Q: The target is a GIY-YIG nuclease family protein from Bacillota.

Target sequence: MKFYRYLYVGDTVRNPGRVKWKLKHHAGVQVYVITLAPSPDQLEIFHSAYLKQKFYRYHPPIVVGIAASHNEAVEIVIKMTQECLKTLGNCDLKEFLKRKANKR

Starting binder: MSVKERLVELVAEKLSGGDLEEAQRVLRAMLRAFRKHGPKPGSASGVRIILRSLEQQSGEEASETVLKFLESFVPYMSDSLAESFIEAVKKDVS

Predicted structure:
């Protein structure tokens, strides 16, 4: 499992460093993750419990956001979209996140 | 009242009942208008992710989500796009 360089963390997530550690080590934390996906949607939102599936052992996701609730994860996507519109003039979230990660 | 203000008022009124299906219809209408008049490629990805996510929300939560998403777009849309959204929203819910 990999984390985006500038991970989006919901405002209600307590101890985000501990949450990242628990996600990385499969230690049973209950949060919603926002991940890169190959589909036209470019991102996916799902509960961390789905990370136990064998598919994610073979295809570890890149986590771009963590949230304490599904609604908070949706709010993060809205924020990403607004930032993407502001900087790129479009809604290509994957391109936005790629460019942001390449800034030094 | 500007075109963008008319759009926001129309959507807020349509969503005042907190109905999930209404929120989905409004967002779907916005997606159609965005595809016709918005930038490309990947231009609708944020809208599609939000639309899929509404299925896991209550009607009240979905209504708030759609309105917040619209308000985040308003500063960056042209009057022409806003007119297209208004027309699409009226067509889908009328």
């Amino acid at each position: 499992m990999k984390f985006y360089r500038y991970l989006y963390v919901g405002d209600t997530v307590r101890n985000p460093g501990r949450v990242k550690w628990k996600l990385k080590h499969h230690a049973g934390v209950q949060v919603y993750v926002i991940t890169l996906a190959p589909s036209p949607d470019q991102l996916e939102i799902f509960h961390s419990a789905y990370l136990k599936q064998k598919f994610y052992r073979y295809h570890p996701p890149i986590v771009v956001g963590i949230a304490a609730s599904h609604n908070e994860a949706v709010e993060i996507v809205i924020k990403m979209t607004q930032e993407c519109l502001k900087t790129l003039g479009n809604c290509d979230l994957k391109e936005f996140l790629k460019r942001k990660a390449n800034k030094r | 009242m500007s075109v963008k203000e008319r759009l926001v008022e129309l959507v807020a009124e349509k969503l005042s009942g907190g109905d999930l299906e209404e929120a989905q219809r409004v967002l779907r209408a916005m997606l159609r208008a965005f595809r016709k008049h918005g930038p490309k490629p990947g231009s609708a990805s944020g809208v599609r992710i939000i639309l899929r996510s509404l299925e896991q929300q209550s009607g009240e939560e979905a209504s708030e989500t759609v309105l917040k998403f619209l308000e985040s777009f308003v500063p960056y849309m042209s009057d022409s796009l806003a007119e297209s959204f208004i027309e699409a929203v009226k067509k889908d819910v009328s």

A: All structures and binding outcomes here are computed predictions, with no experiment behind them.

Q: With the starting binder as the reference, does R to V at position 48 improve or spoil binding?

A: It is predicted to spoil it. R48, in the binder's third helix, forms a salt bridge with target D41, rests against target P40 and hydrogen-bonds to its backbone. Short, uncharged valine only grazes target Q42. Binder I49 and R52 also lose contact with target D41, and binder S45 stops packing against Q42.

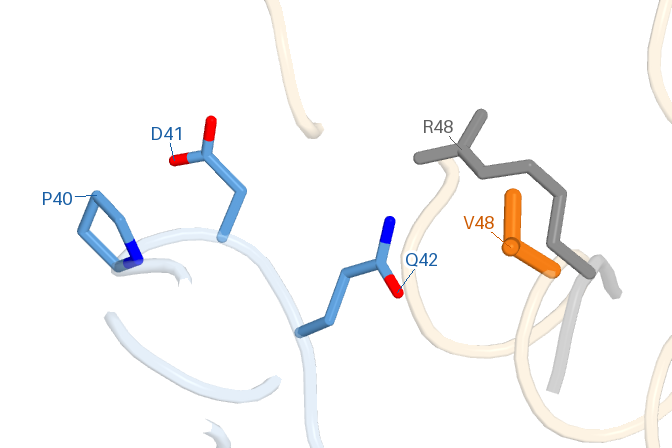
R to V at position 48, with the old side chain gray, the new one orange and target P40, D41 and Q42 blue. The close-ups each come from a single predicted structure, whose polar contacts are dashed; a bond that most other predictions lack is treated as absent in the text.

Q: I only have budget for mutants that improve binding. Does R to M at position 48 qualify?

A: It doesn't; predicted binding goes down. Methionine cannot be placed reliably. It is longer than valine but also uncharged, so both results suggest that arginine's polar, charged tip matters.

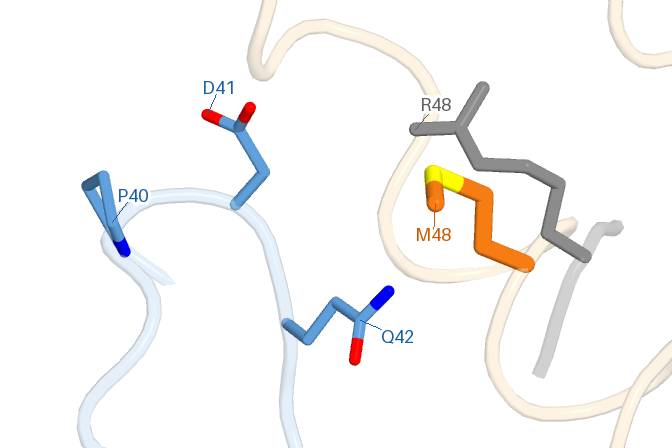
R to M at position 48, beside target P40, D41 and Q42.

Q: With R to L at position 52, does the binder become less sticky?

A: Yes, it is modelled as less sticky. R52, a turn further along helix 3, also pairs with target D41. Leucine's placement is uncertain, but it cannot form that salt bridge, which probably explains the drop.

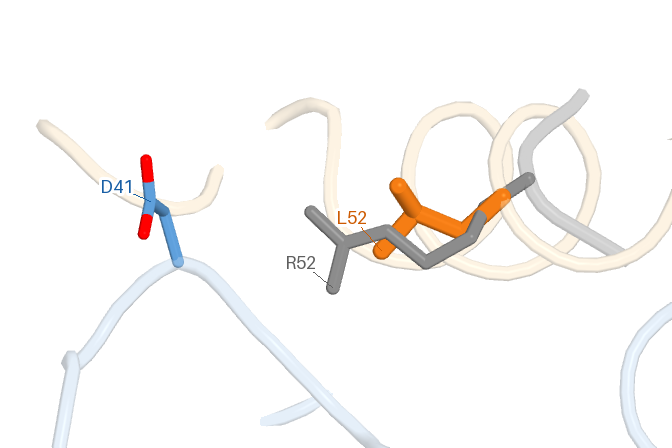
R to L at position 52, beside target D41.

Q: Does Q to L at position 57 help or harm binding?

A: It is expected to harm it. Q57, in a binder loop, hydrogen-bonds to target N71. There is no dependable geometry for leucine, though losing the amide that makes this bond is a plausible cause.

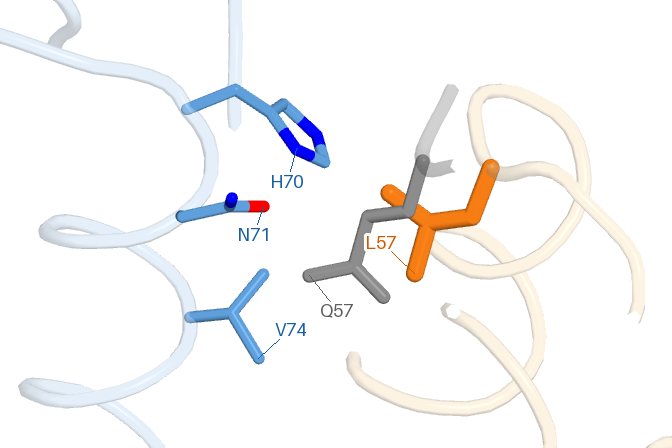
Q to L at position 57, near target H70, N71 and V74.

Q: Does S to G at position 43 qualify as an improvement?

A: It doesn't; predicted binding is flat, so serine stays. In helix 3, S43 only brushes target C91, while glycine makes a backbone-to-backbone hydrogen bond with it. Binder R52 also gains packing against target D41, yet these additions bring no clear benefit.

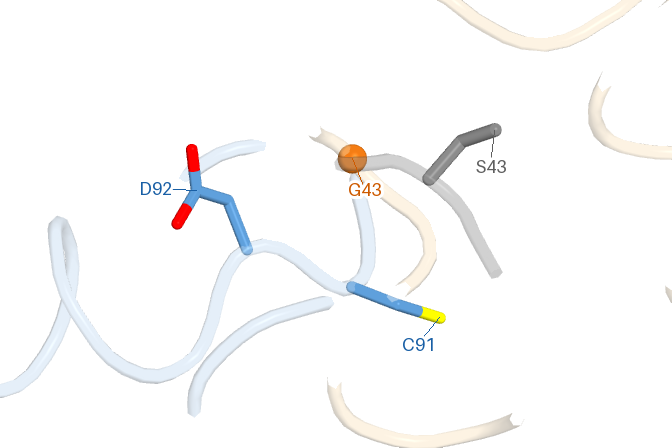
S to G at position 43, beside target C91 and D92.

Q: Does K to W at position 68 loosen the binder's grip?

A: Yes, the predicted grip is looser. K68, in helix 4, forms a salt bridge with target E75. Bulky, neutral tryptophan has no well-defined placement, and the missing charge is a likely cost.

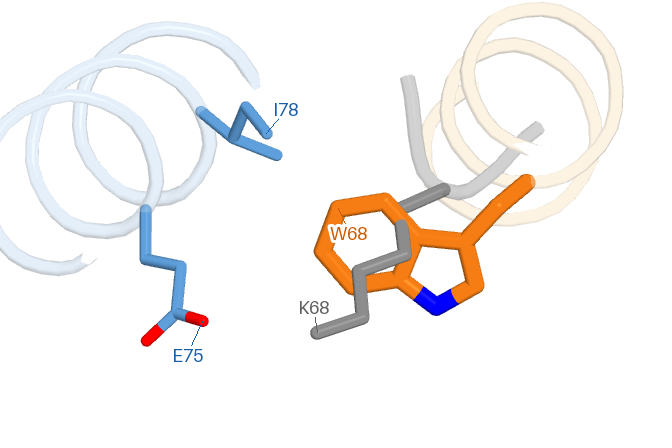
K to W at position 68, near target E75 and I78.

Q: Does S to A at position 72 improve or spoil binding?

A: It improves predicted binding greatly, and this mutant becomes the reference. In helix 4, serine lies against target Q82. Alanine keeps that contact and adds a hydrogen bond to Q82 through its own backbone. Alanine favors helices, so it may seat this segment better.

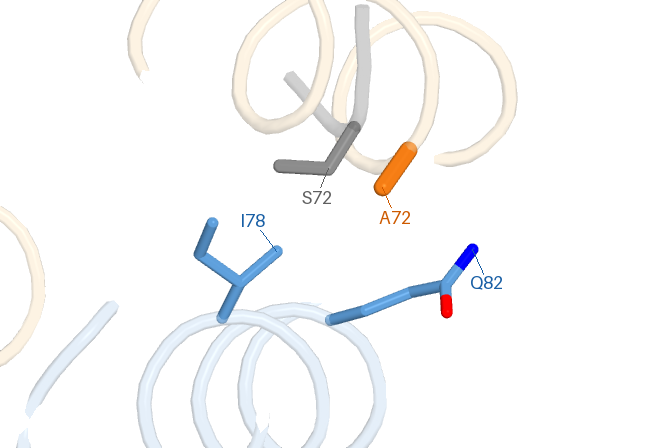
S to A at position 72, near target I78 and Q82.

Q: Is Y to F at position 76 worth my budget?

A: No; computed binding goes down. In this binder loop, either ring sits against target Q82, L85 and K86. Only the hydroxyl is removed, and the contacts do not explain the decline.

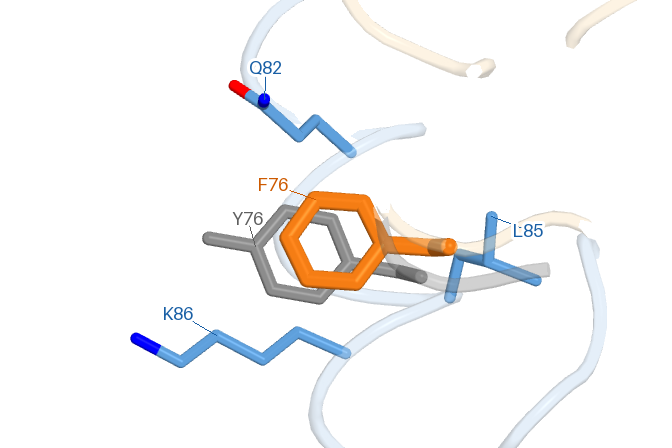
Y to F at position 76, beside target Q82, L85 and K86.

Q: Is the binder less sticky with G to K at position 42, I to Y at position 49 and A to N at position 72 together?

A: Yes, far less sticky in the prediction. In the reference, loop residue G42 skims target Q42, C91 and D92; I49 in helix 3 nestles against target D41, L43, I45 and V77; and A72 meets target Q82. None of the replacements can be positioned with confidence. All are larger, so crowding is possible, but no single mutation can be blamed.

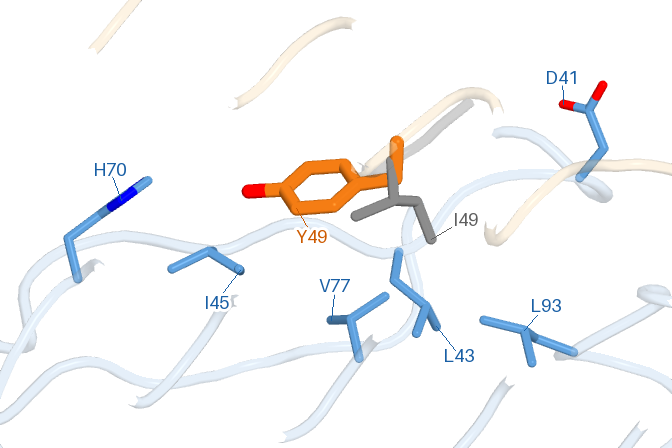
I to Y at position 49, among target D41, L43, I45, H70, V77 and L93.

Q: Does K to N at position 40 strengthen or weaken binding?

A: It is predicted to weaken it. This loop lysine has no consistent target contact, and asparagine only just reaches target N90. The contacts leave the loss unexplained.

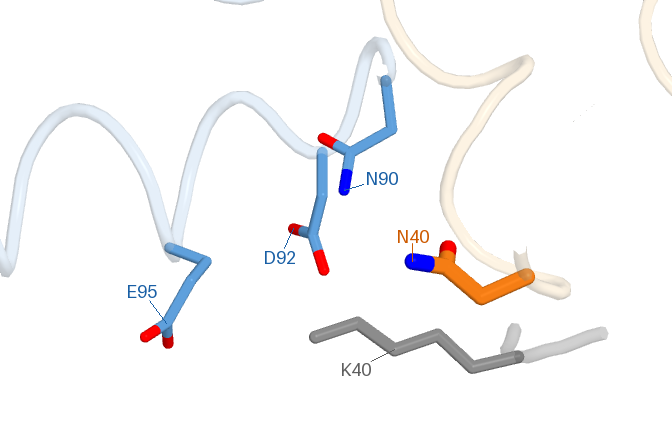
K to N at position 40, near target N90, D92 and E95.

Q: Does S to A at position 45 make the cut?

A: It doesn't; modelled binding is level, so serine stays. S45, in helix 3, hydrogen-bonds to target Q42 and the backbones of target C91 and L93. Alanine retains only the packing against Q42, suggesting that those bonds add little net benefit.

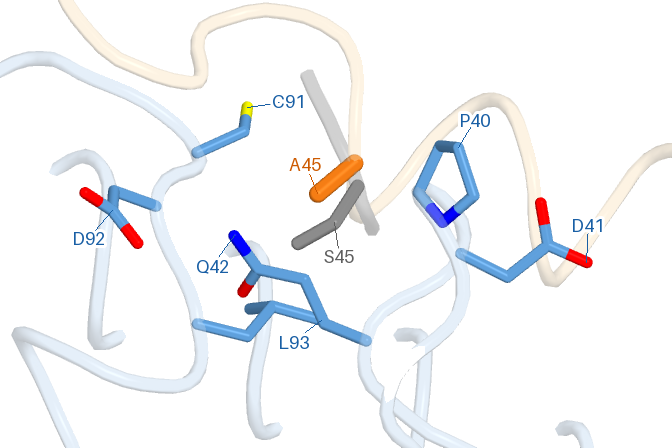
S to A at position 45, with target residues including Q42, C91 and L93.

Q: With G to N at position 38, does the binder become less sticky?

A: No, it is predicted to be much stickier, and this mutant becomes the reference. The loop glycine has no lasting target contact, whereas asparagine lightly touches target G89 and N90. Binder F34 also gains packing against N90. Such light contact seems too little for the gain, so a change in loop shape may contribute.

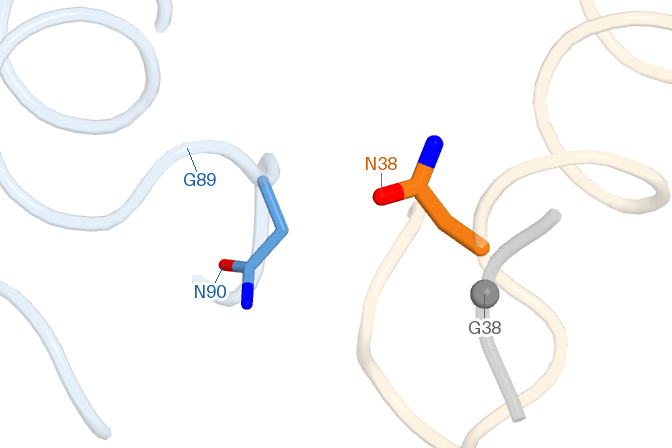
G to N at position 38, beside target G89 and N90.

Q: Does F to L at position 73 improve or spoil binding?

A: Neither, it seems from the prediction, so the reference stands. In helix 4, phenylalanine contacts target L85 and C91, while leucine contacts target T81, Q82 and L85. Binder F34 gains target L85, but binder F34 and S43 lose packing against target N90, and binder E61 loses its hydrogen bond to target N71. The changes may cancel out.

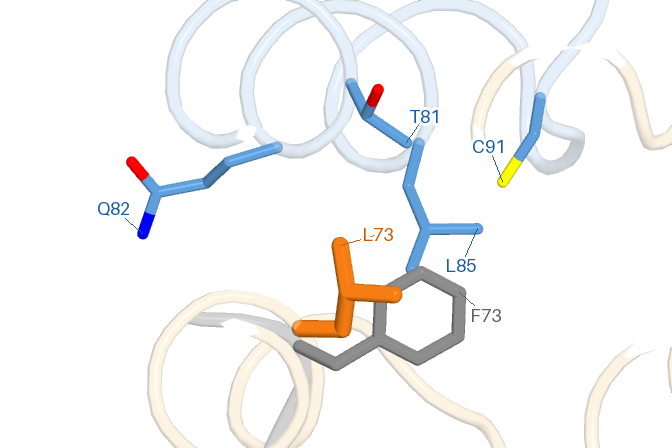
F to L at position 73, among target T81, Q82, L85 and C91.

Q: Does S to A at position 43 earn a place in my budget?

A: It doesn't; expected binding is flat. Both residues lie against target N90 and make backbone hydrogen bonds with target C91 and D92. As with glycine, the serine hydroxyl appears dispensable.

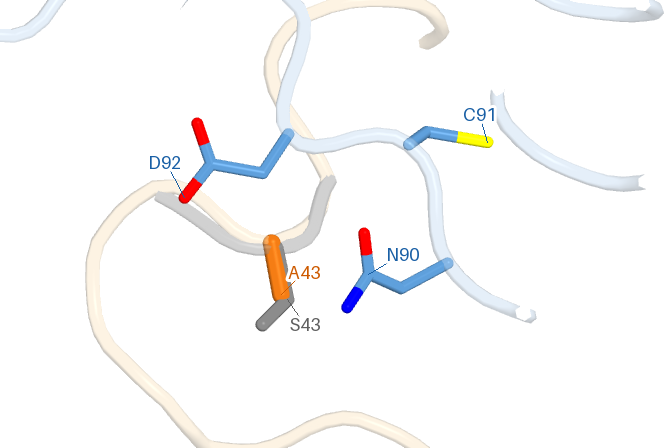
S to A at position 43, beside target N90, C91 and D92.

Q: Does combining V to F at position 47, I to V at position 49 and F to L at position 73 make the binder less sticky?

A: No, it is modelled as stickier, and all three enter the reference. In helix 3, F47 keeps valine's contact with target C91, while V49 keeps target L43 and V77 and trades E44 for D41. L73 again leaves target C91 for T81 and Q82, retaining L85. Binder R48 gains packing against target P40 and D41, and binder F34 against target L85, while binder I50 loses target I78. Since L73 alone makes little difference, the gain presumably involves one or both other mutations, perhaps through a better combined fit.

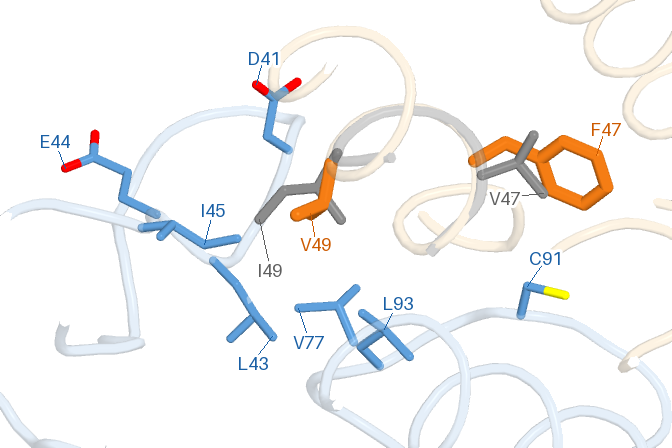
I to V at position 49 and V to F at position 47, with target residues including D41, L43, V77 and C91.

Q: Does F to I at position 34 help or hurt?

A: It hurts predicted binding. From helix 2, phenylalanine spans target L85, N90 and C91; isoleucine reaches only C91, probably because it is shorter. Hydrogen bonds from binder S43 to target D92 and binder E61 to target N71 also disappear.

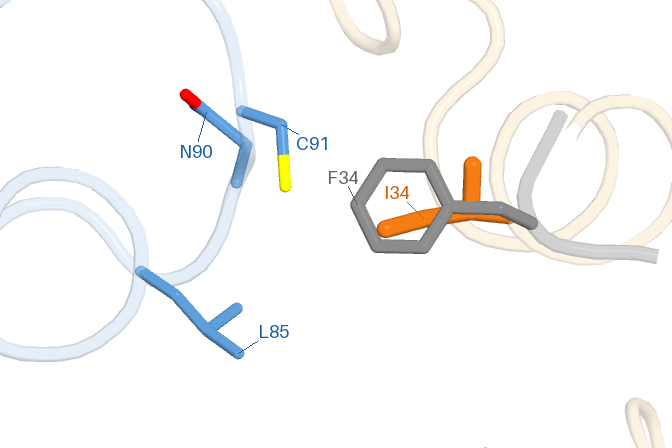
F to I at position 34, beside target L85, N90 and C91.

Q: On this reference, does Y to F at position 76 qualify?

A: It doesn't; predicted binding is flat, so tyrosine stays. Both rings again meet target Q82, L85 and K86. Given the earlier drop, the hydroxyl's value may depend on the surrounding sequence.

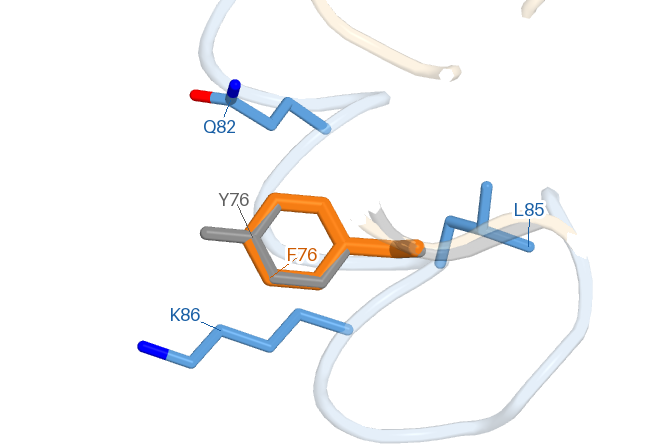
Y to F at position 76, near target Q82, L85 and K86.

Q: Which design ranks highest overall?

A: The one carrying N38, F47, V49, A72 and L73. Its interface is predicted with confidence, and it ranks far above the start.

Its sequence: MSVKERLVELVAEKLSGGDLEEAQRVLRAMLRAFRKHNPKPGSASGFRVILRSLEQQSGEEASETVLKFLEALVPYMSDSLAESFIEAVKKDVS

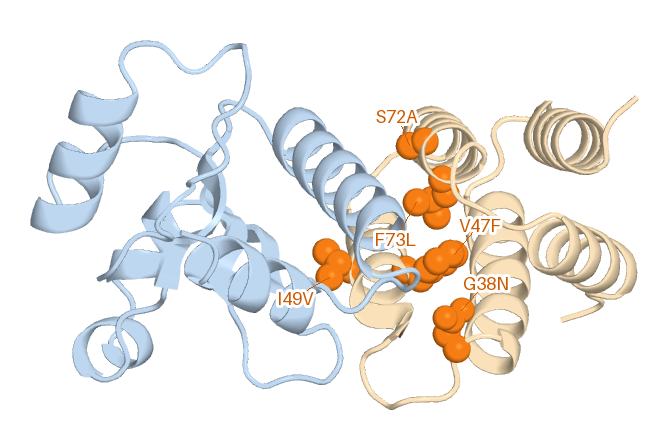
The whole final complex, with the target pale blue, the binder pale orange and side chains that differ from the start as orange spheres.

Q: What does this target want from a binder?

A: The predictions favor positive side chains facing its acids, with binder R48 and R52 at target D41 and binder K68 at target E75, plus a hydrogen-bonding Q57 at target N71. They also favor nonpolar cover: binder V49, I50, F69 and L73 along target V77, I78, T81 and L85, and aromatic F34, F47 and Y76 around target L85 to C91. The largest predicted gains come from a small alanine at binder position 72 and asparagine at loop position 38, while positions 43 and 45 tolerate the small replacements tried.

The predictions argue against swapping those charged or polar partners for hydrophobic residues, trading the binder's F34 ring for isoleucine, replacing its K40 with asparagine, or enlarging positions 42, 49 and 72 together.